# Mutating a minibinder against a gammaproteobacterial zinc-finger protein

The target is a transcription factor zinc-finger domain-containing protein from Gammaproteobacteria.

Target sequence: MQCPKCLSDMTVIDYQGIEIDRCSDCFGMFFDHLEKEDLKALEGADSIDIGDEFVGARFNEILDVPCPKCNVKMDHVLHKEPFEIKFESCPQCHGAYFDAGEFRDYMEEEIFDQFQDIVRHIE

Starting binder: SRRRAARRYVAQLEAVARAFPGDETFNRAVRLGRYIERRPYISARQVEMLRTLVRLMREKAARQ

Computed backbone of the complex, before any changes:
């Protein structure tokens, strides 16, 4: 499987029995259908996102890339709240591709919600 | 490193909260900071959250 952004080989990573593909160069990750949700439920799963977030941010600008599994164009998904998270979604297999750093952001929503509530009460 | 920065900010939160032990919001901020510091991975955004909490707590403490 080749990375849809940098074309380097992707390797299989196992976290508590859930297998995902991670690029060997840019460290972007491809999740099969619902794997990102299954991982979100596991404590510490954000540790699989080992890549440099500044490298990932540069790759965020590359859009309309093929799904590494289905070879169809993936849709760019943007979540703006509580903070900006970008990923590519395959309309055929429903897999998801996250550039380095984006999965860590995807998993920290609860921490951000607590932070926002504290900020409201300090002021 | 992010962990060292996080630890430093948490110590600053603890110092402010110690001066106002009855402030439950300060206590909540310390608990969140300790949780972030102990995670396997600490994001750049999480370090900025800690910095923000230190600033806001110091500003509120200066008004008390």
């Amino acid at each position: 499987m080749q990375c849809p952004k940098c074309l380097s080989d992707m390797t299989v990573i196992d976290y508590q029995g859930i297998e995902i593909d991670r690029c060997s160069d840019c460290f972007g990750m491809f999740f099969d259908h619902l794997e990102k949700e299954d991982l979100k439920a596991l404590e510490g799963a954000d540790s699989i996102d080992i890549g440099d977030e500044f490298v990932g941010a540069r790759f965020n600008e590359i859009l309309d890339v093929p799904c590494p599994k289905c070879n169809v164009k993936m849709d760019h998904v943007l979540h703006k709240e509580p903070f900006e998270i970008k990923f590519e979604s395959c309309p055929q297999c429903h897999g998801a591709y996250f550039d380095a750093g984006e999965f860590r952001d995807y998993m920290e929503e609860e921490i951000f919600d607590q932070f926002q509530d504290i900020v409201r009460h300090i002021e | 490193s992010r962990r060292r920065a996080a630890r430093r900010y948490v110590a600053q939160l603890e110092a402010v909260a110690r001066a106002f032990p009855g402030d439950e919001t300060f206590n909540r901020a310390v608990r969140l900071g300790r949780y972030i510091e102990r995670r396997p991975y600490i994001s750049a955004r999480q370090v900025e959250m800690l910095r923000t909490l230190v600033r806001l707590m110091r500003e509120k403490a200066a008004r008390q």

All structures here are predicted, and the binding outcomes are computed from their interfaces rather than measured.

## T25F and L53A

The first candidate, with T25F and L53A, is predicted to bind less well than the starting design. In that design, binder T25 on helix 2 rests against target H121 and I122, and L53 on helix 3 against target F115. The mutant cannot be placed reliably, so we have no new contacts to read. Crowding at 25 and a cavity at 53 are both plausible.

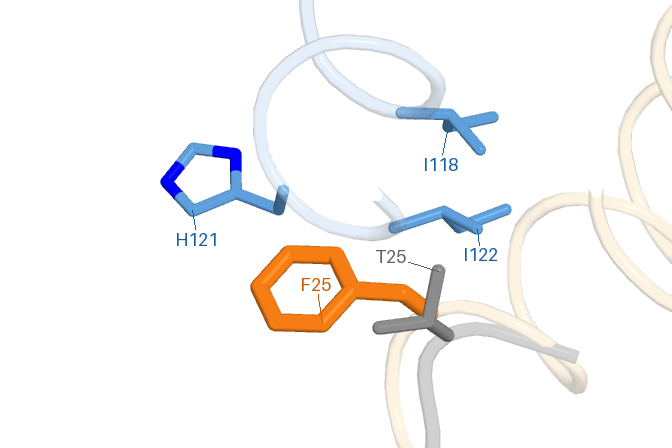
T25F near target I118, H121 and I122, with the old side chain gray, the new one orange and target residues blue. Only one of the repeated predictions is pictured each time, with dashes for its possible hydrogen bonds; the text counts only contacts that most of the models share.

## R8E and D23N

R8E with D23N leaves predicted binding essentially unchanged. Neither position, in helix 1 and a loop respectively, touches the target consistently before or after, which probably explains the indifference. The starting design remains the current lead.

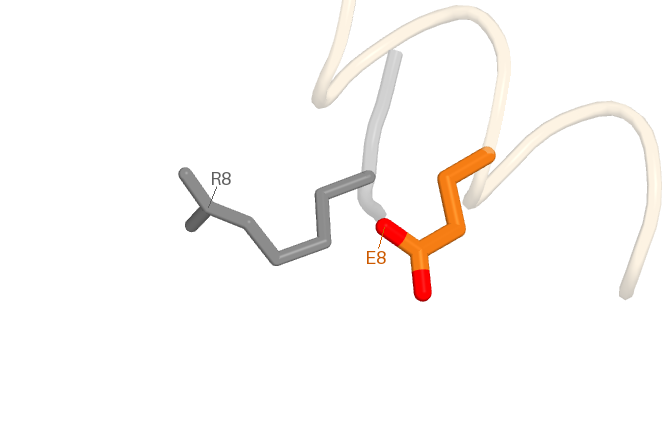
R8E, with no target residue near enough to draw.

## T25V and L32A

Together, T25V and L32A are computed to be unfavorable, and we discard them. Binder L32, on helix 2, normally lies against target Q114, F115 and I118; the mutant has no dependable pose. Valine is about the size of threonine, so I suspect the shortened side chain at 32, although neither mutation is tested alone.

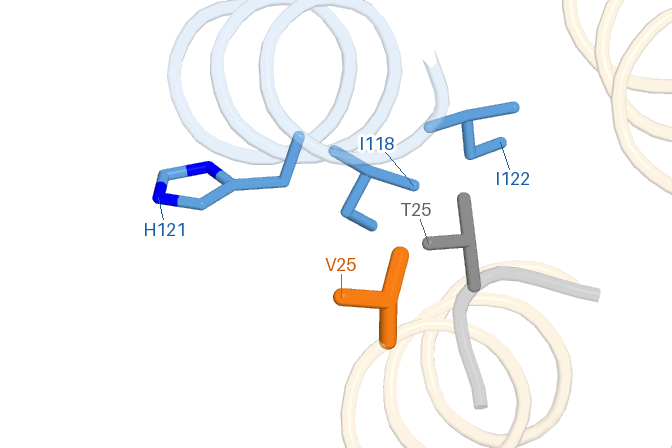
T25V beside target I118, H121 and I122.

## L53I and L56M

These helix 3 mutations, L53I and L56M, are predicted to be tolerated, without displacing the current lead. Binder I53 keeps target F115 and adds I118, while M56 covers target V119 and I122 as leucine does. Binder A29 also settles against target I118. This greasy patch seems to accept different shapes of similar bulk.

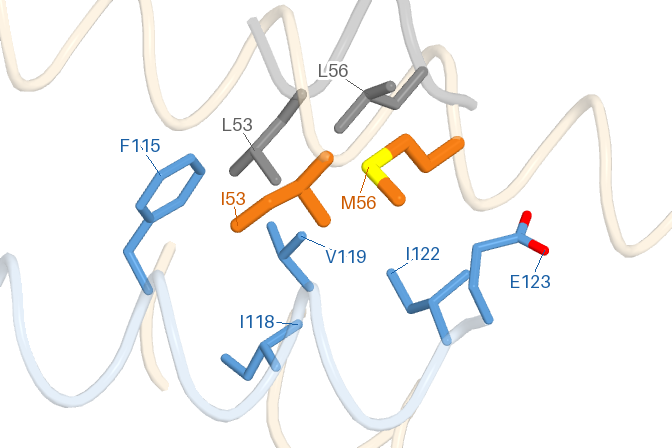
L53I and L56M with target F115, I118, V119, I122 and E123.

## R28M and A44D

The model sees little difference with R28M and A44D, so neither is kept. On helix 2, M28 retains the arginine's packing on target I118 but cannot make its salt bridge to target D117, suggesting that the bridge is dispensable. Binder position 44 makes no lasting contact either way.

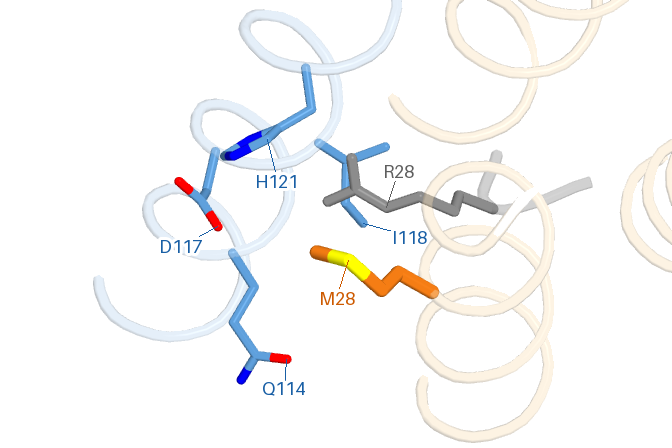
R28M facing target Q114, D117, I118 and H121.

## L32M and L53A

Combining L32M with L53A is predicted to impair binding, and the current lead stands. Both leucines touch target F115, and without them the binder's placement becomes uncertain. L53A has now appeared in two unfavorable pairs, whereas isoleucine is tolerated there. I infer that 53 needs bulk, though L32M may contribute.

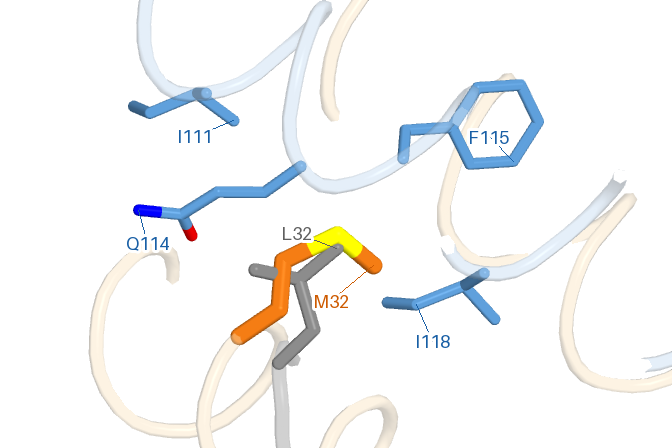
L32M near target I111, Q114, F115 and I118.

## A29M and R45K

A29M plus R45K is computed to be neutral, and we keep the current lead. Binder A29 only grazes target I118, whereas methionine packs on it and on I122. At the start of helix 3, K45 gives up the arginine's contacts with target F83 and E108 for salt bridges to E102 and D105, a hydrogen bond to the E84 backbone and packing on F112. Meanwhile, binder R39 switches from target D46 to E108 and leaves I111. Gains and losses apparently cancel.

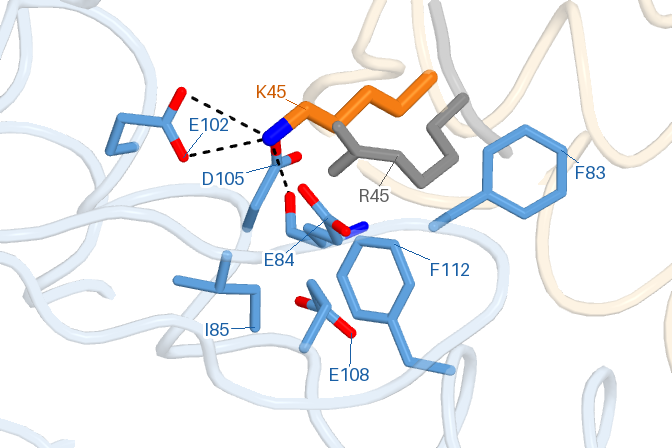
R45K among target F83, E84, E102, D105, E108 and F112.

## V54A and K60A

Trimming helix 3 with V54A and K60A has no clear effect on predicted binding, and neither is adopted. Position 54 has no stable target contact. A60 loses most of the lysine's packing on target I122, but binder R63 gains a hydrogen bond to that residue's backbone, perhaps compensating.

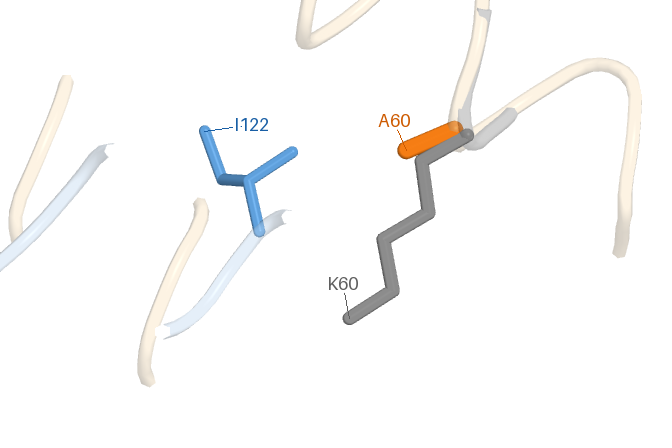
K60A beside target I122, with the old binder overlaid on the new pose.

## P40Q and Y41F

P40Q and Y41F are predicted to improve binding, and this candidate becomes the current lead. Both sit in the loop between helices 2 and 3. Binder P40 brushes target G44, and Q40 instead brushes target S47; F41 lies against target R104 just as tyrosine does. The contacts hardly explain the gain. Removing proline may relax the loop, or losing the hydroxyl may ease packing.

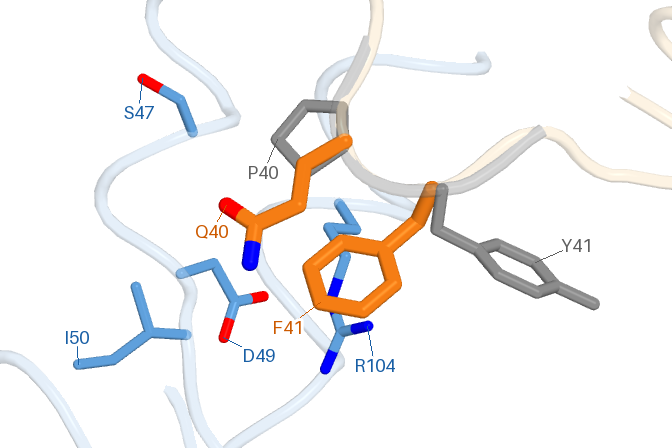
Y41F and P40Q near target S47, D49, I50 and R104, with the old binder overlaid on the new pose.

## F41R and S43T

With F41R and S43T, the binder is less likely to bind, by the model, so both are dropped. R41 replaces the ring against target R104 with a positive charge, which should repel it. Binder S43 hydrogen-bonds to target E108, but threonine makes no persistent contact. Binder Q46 also leaves target E108 and I111, although R39 picks up a salt bridge to E108.

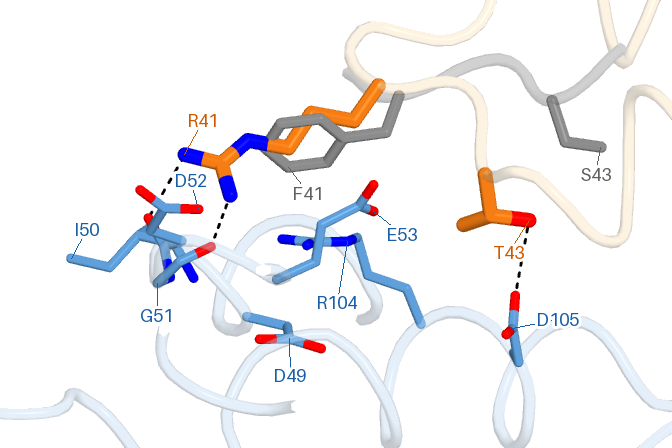
F41R and S43T with target D49, I50, E53, R104 and D105.

## F41R and K60A

Pairing F41R with K60A is computed to be unfavorable, leaving the current lead in place. Again binder R41 sits close to target R104 and Q46 comes away from target E108, while A60 scarcely reaches target I122. Since K60A belongs to an earlier neutral pair, the arginine is the likelier cause.

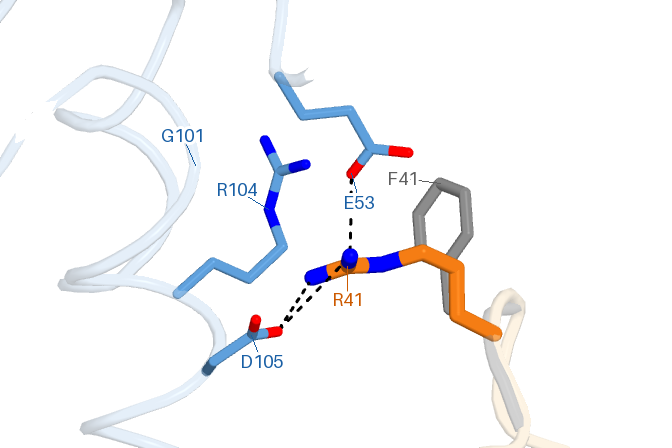
F41R near target E53, G101, R104 and D105, with the old binder overlaid on the new pose.

## I36R and L53V

I36R with L53V is predicted to be severely damaging and is not retained. In the current lead, I36 on helix 2 touches target I111, and L53 touches target F115 and I118. No trustworthy pose emerges for the mutant. A charge against a hydrophobic surface could be costly, as could a smaller residue at 53; we cannot separate them.

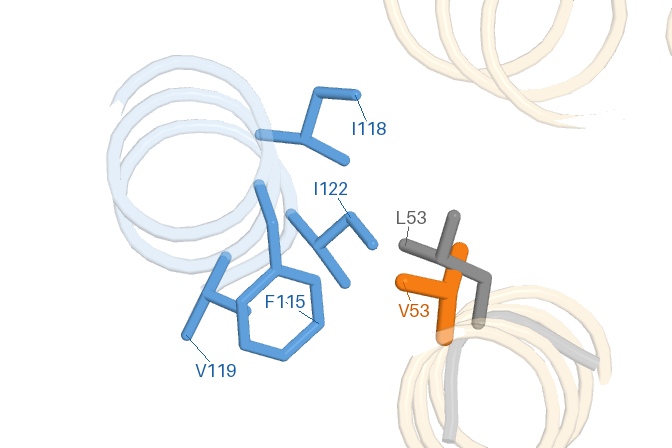
L53V near target F115, I118, V119 and I122.

## Y35F and S43H

Predicted binding holds steady with Y35F and S43H, as does the current lead. On helix 2, F35 loses the tyrosine's hydrogen bond to the target G44 backbone, but keeps target E43 and I111 and adds L42 and M107. Binder H43 packs on target E108 instead of hydrogen-bonding to it. Extra packing may offset the lost bonds.

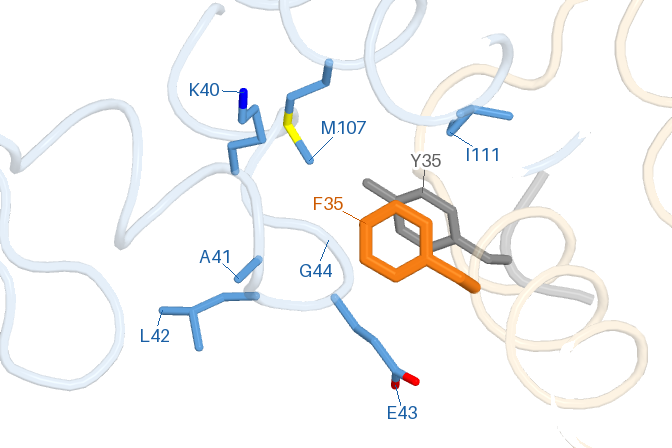
Y35F among target L42, E43, G44, M107 and I111.

## R38Q and Q46L

The pair R38Q and Q46L is predicted to be advantageous and gives us a new current lead. At the end of helix 2, Q38 abandons the arginine's salt bridge to target E43. On helix 3, L46 touches target E108 and I111, as glutamine does. Leucine probably suits I111 and the aliphatic stem of E108 better than an amide, but the gain belongs to the pair.

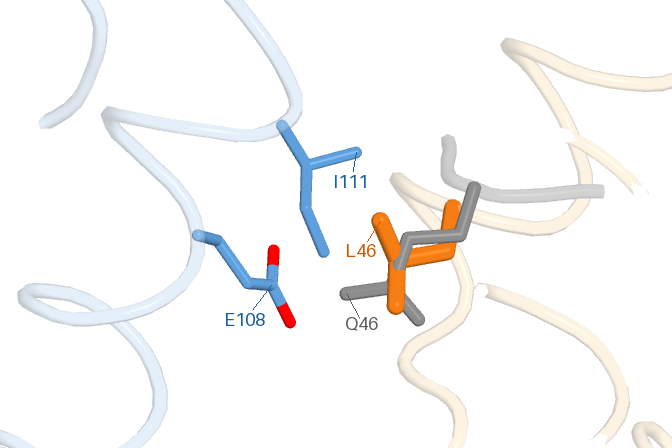
Q46L against target E108 and I111.

## G33A and R39W

G33A and R39W are computed to be favorable, and both enter the current lead. Binder R39, in the loop, touches target D46 and I111 and forms a salt bridge with D46. Tryptophan sacrifices the bridge but keeps both neighbors and spreads onto target R104, M107 and E108. That broad packing may drive the gain. A33, like the glycine, has no regular target contact, but could stabilize helix 2.

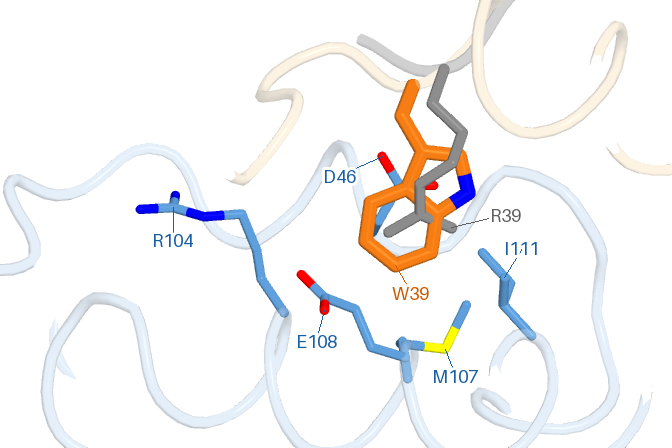
R39W among target D46, R104, M107, E108 and I111.

## I36L and L56E

I36L and L56E are predicted to impair binding sharply, so we reject them. Binder L36 still touches target I111. E56 stays against target V119 and I122, but puts a carboxylate on that hydrophobic surface, close to the like charge of target E123. Methionine is tolerated here, making charge my main suspect. Binder W39 also loses target R104, and L46 loses target I111.

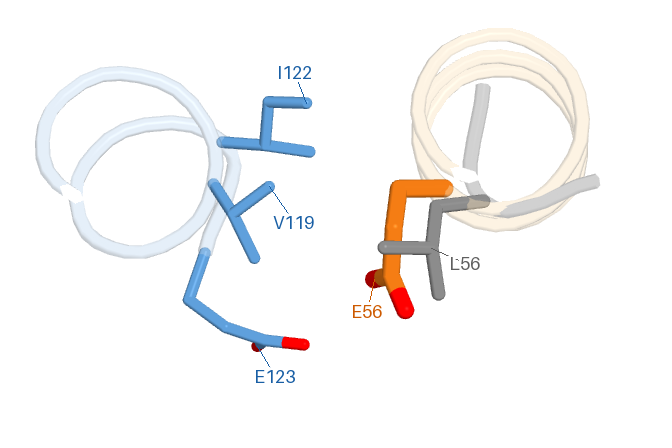
L56E beside target V119, I122 and E123.

## What this target wants

The best design carries G33A, R38Q, R39W, P40Q, Y41F and Q46L. It has a confidently modelled interface and is predicted to bind far better than the start.

Final binder: SRRRAARRYVAQLEAVARAFPGDETFNRAVRLARYIEQWQFISARLVEMLRTLVRLMREKAARQ

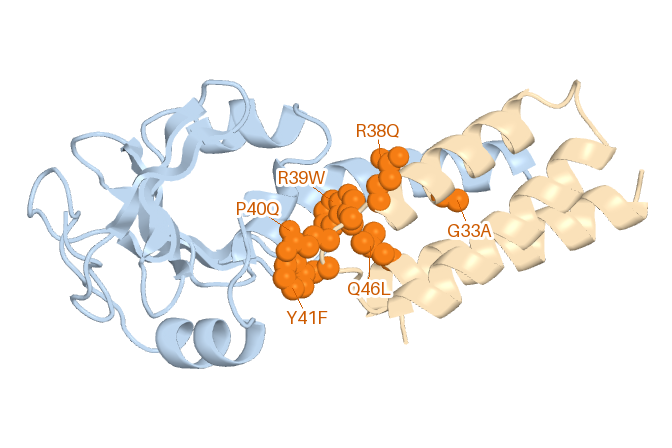
The final complex, with the target pale blue, the binder pale orange and mutated side chains as orange spheres.

The predictions favor substantial hydrophobic side chains along the target's I111, F112, F115, I118, V119 and I122, supplied by binder L32, I36, L46, M49, L53 and L56. Around the loop they favor aromatics: Y or F at 35 against target I111, W39 across target R104, M107 and E108, and F41 against target I50 and R104.

Binder S43 and R45 provide polar partners for target E108, though both accept some substitution. The salt bridges from binder 28, 38 and 39 appear expendable.

Because all mutations come in pairs, the cautions are inferences: avoid shrinking binder 32 or 53, charging 36, placing a positive residue at 41 beside target R104, or placing an acid at 56 near target E123.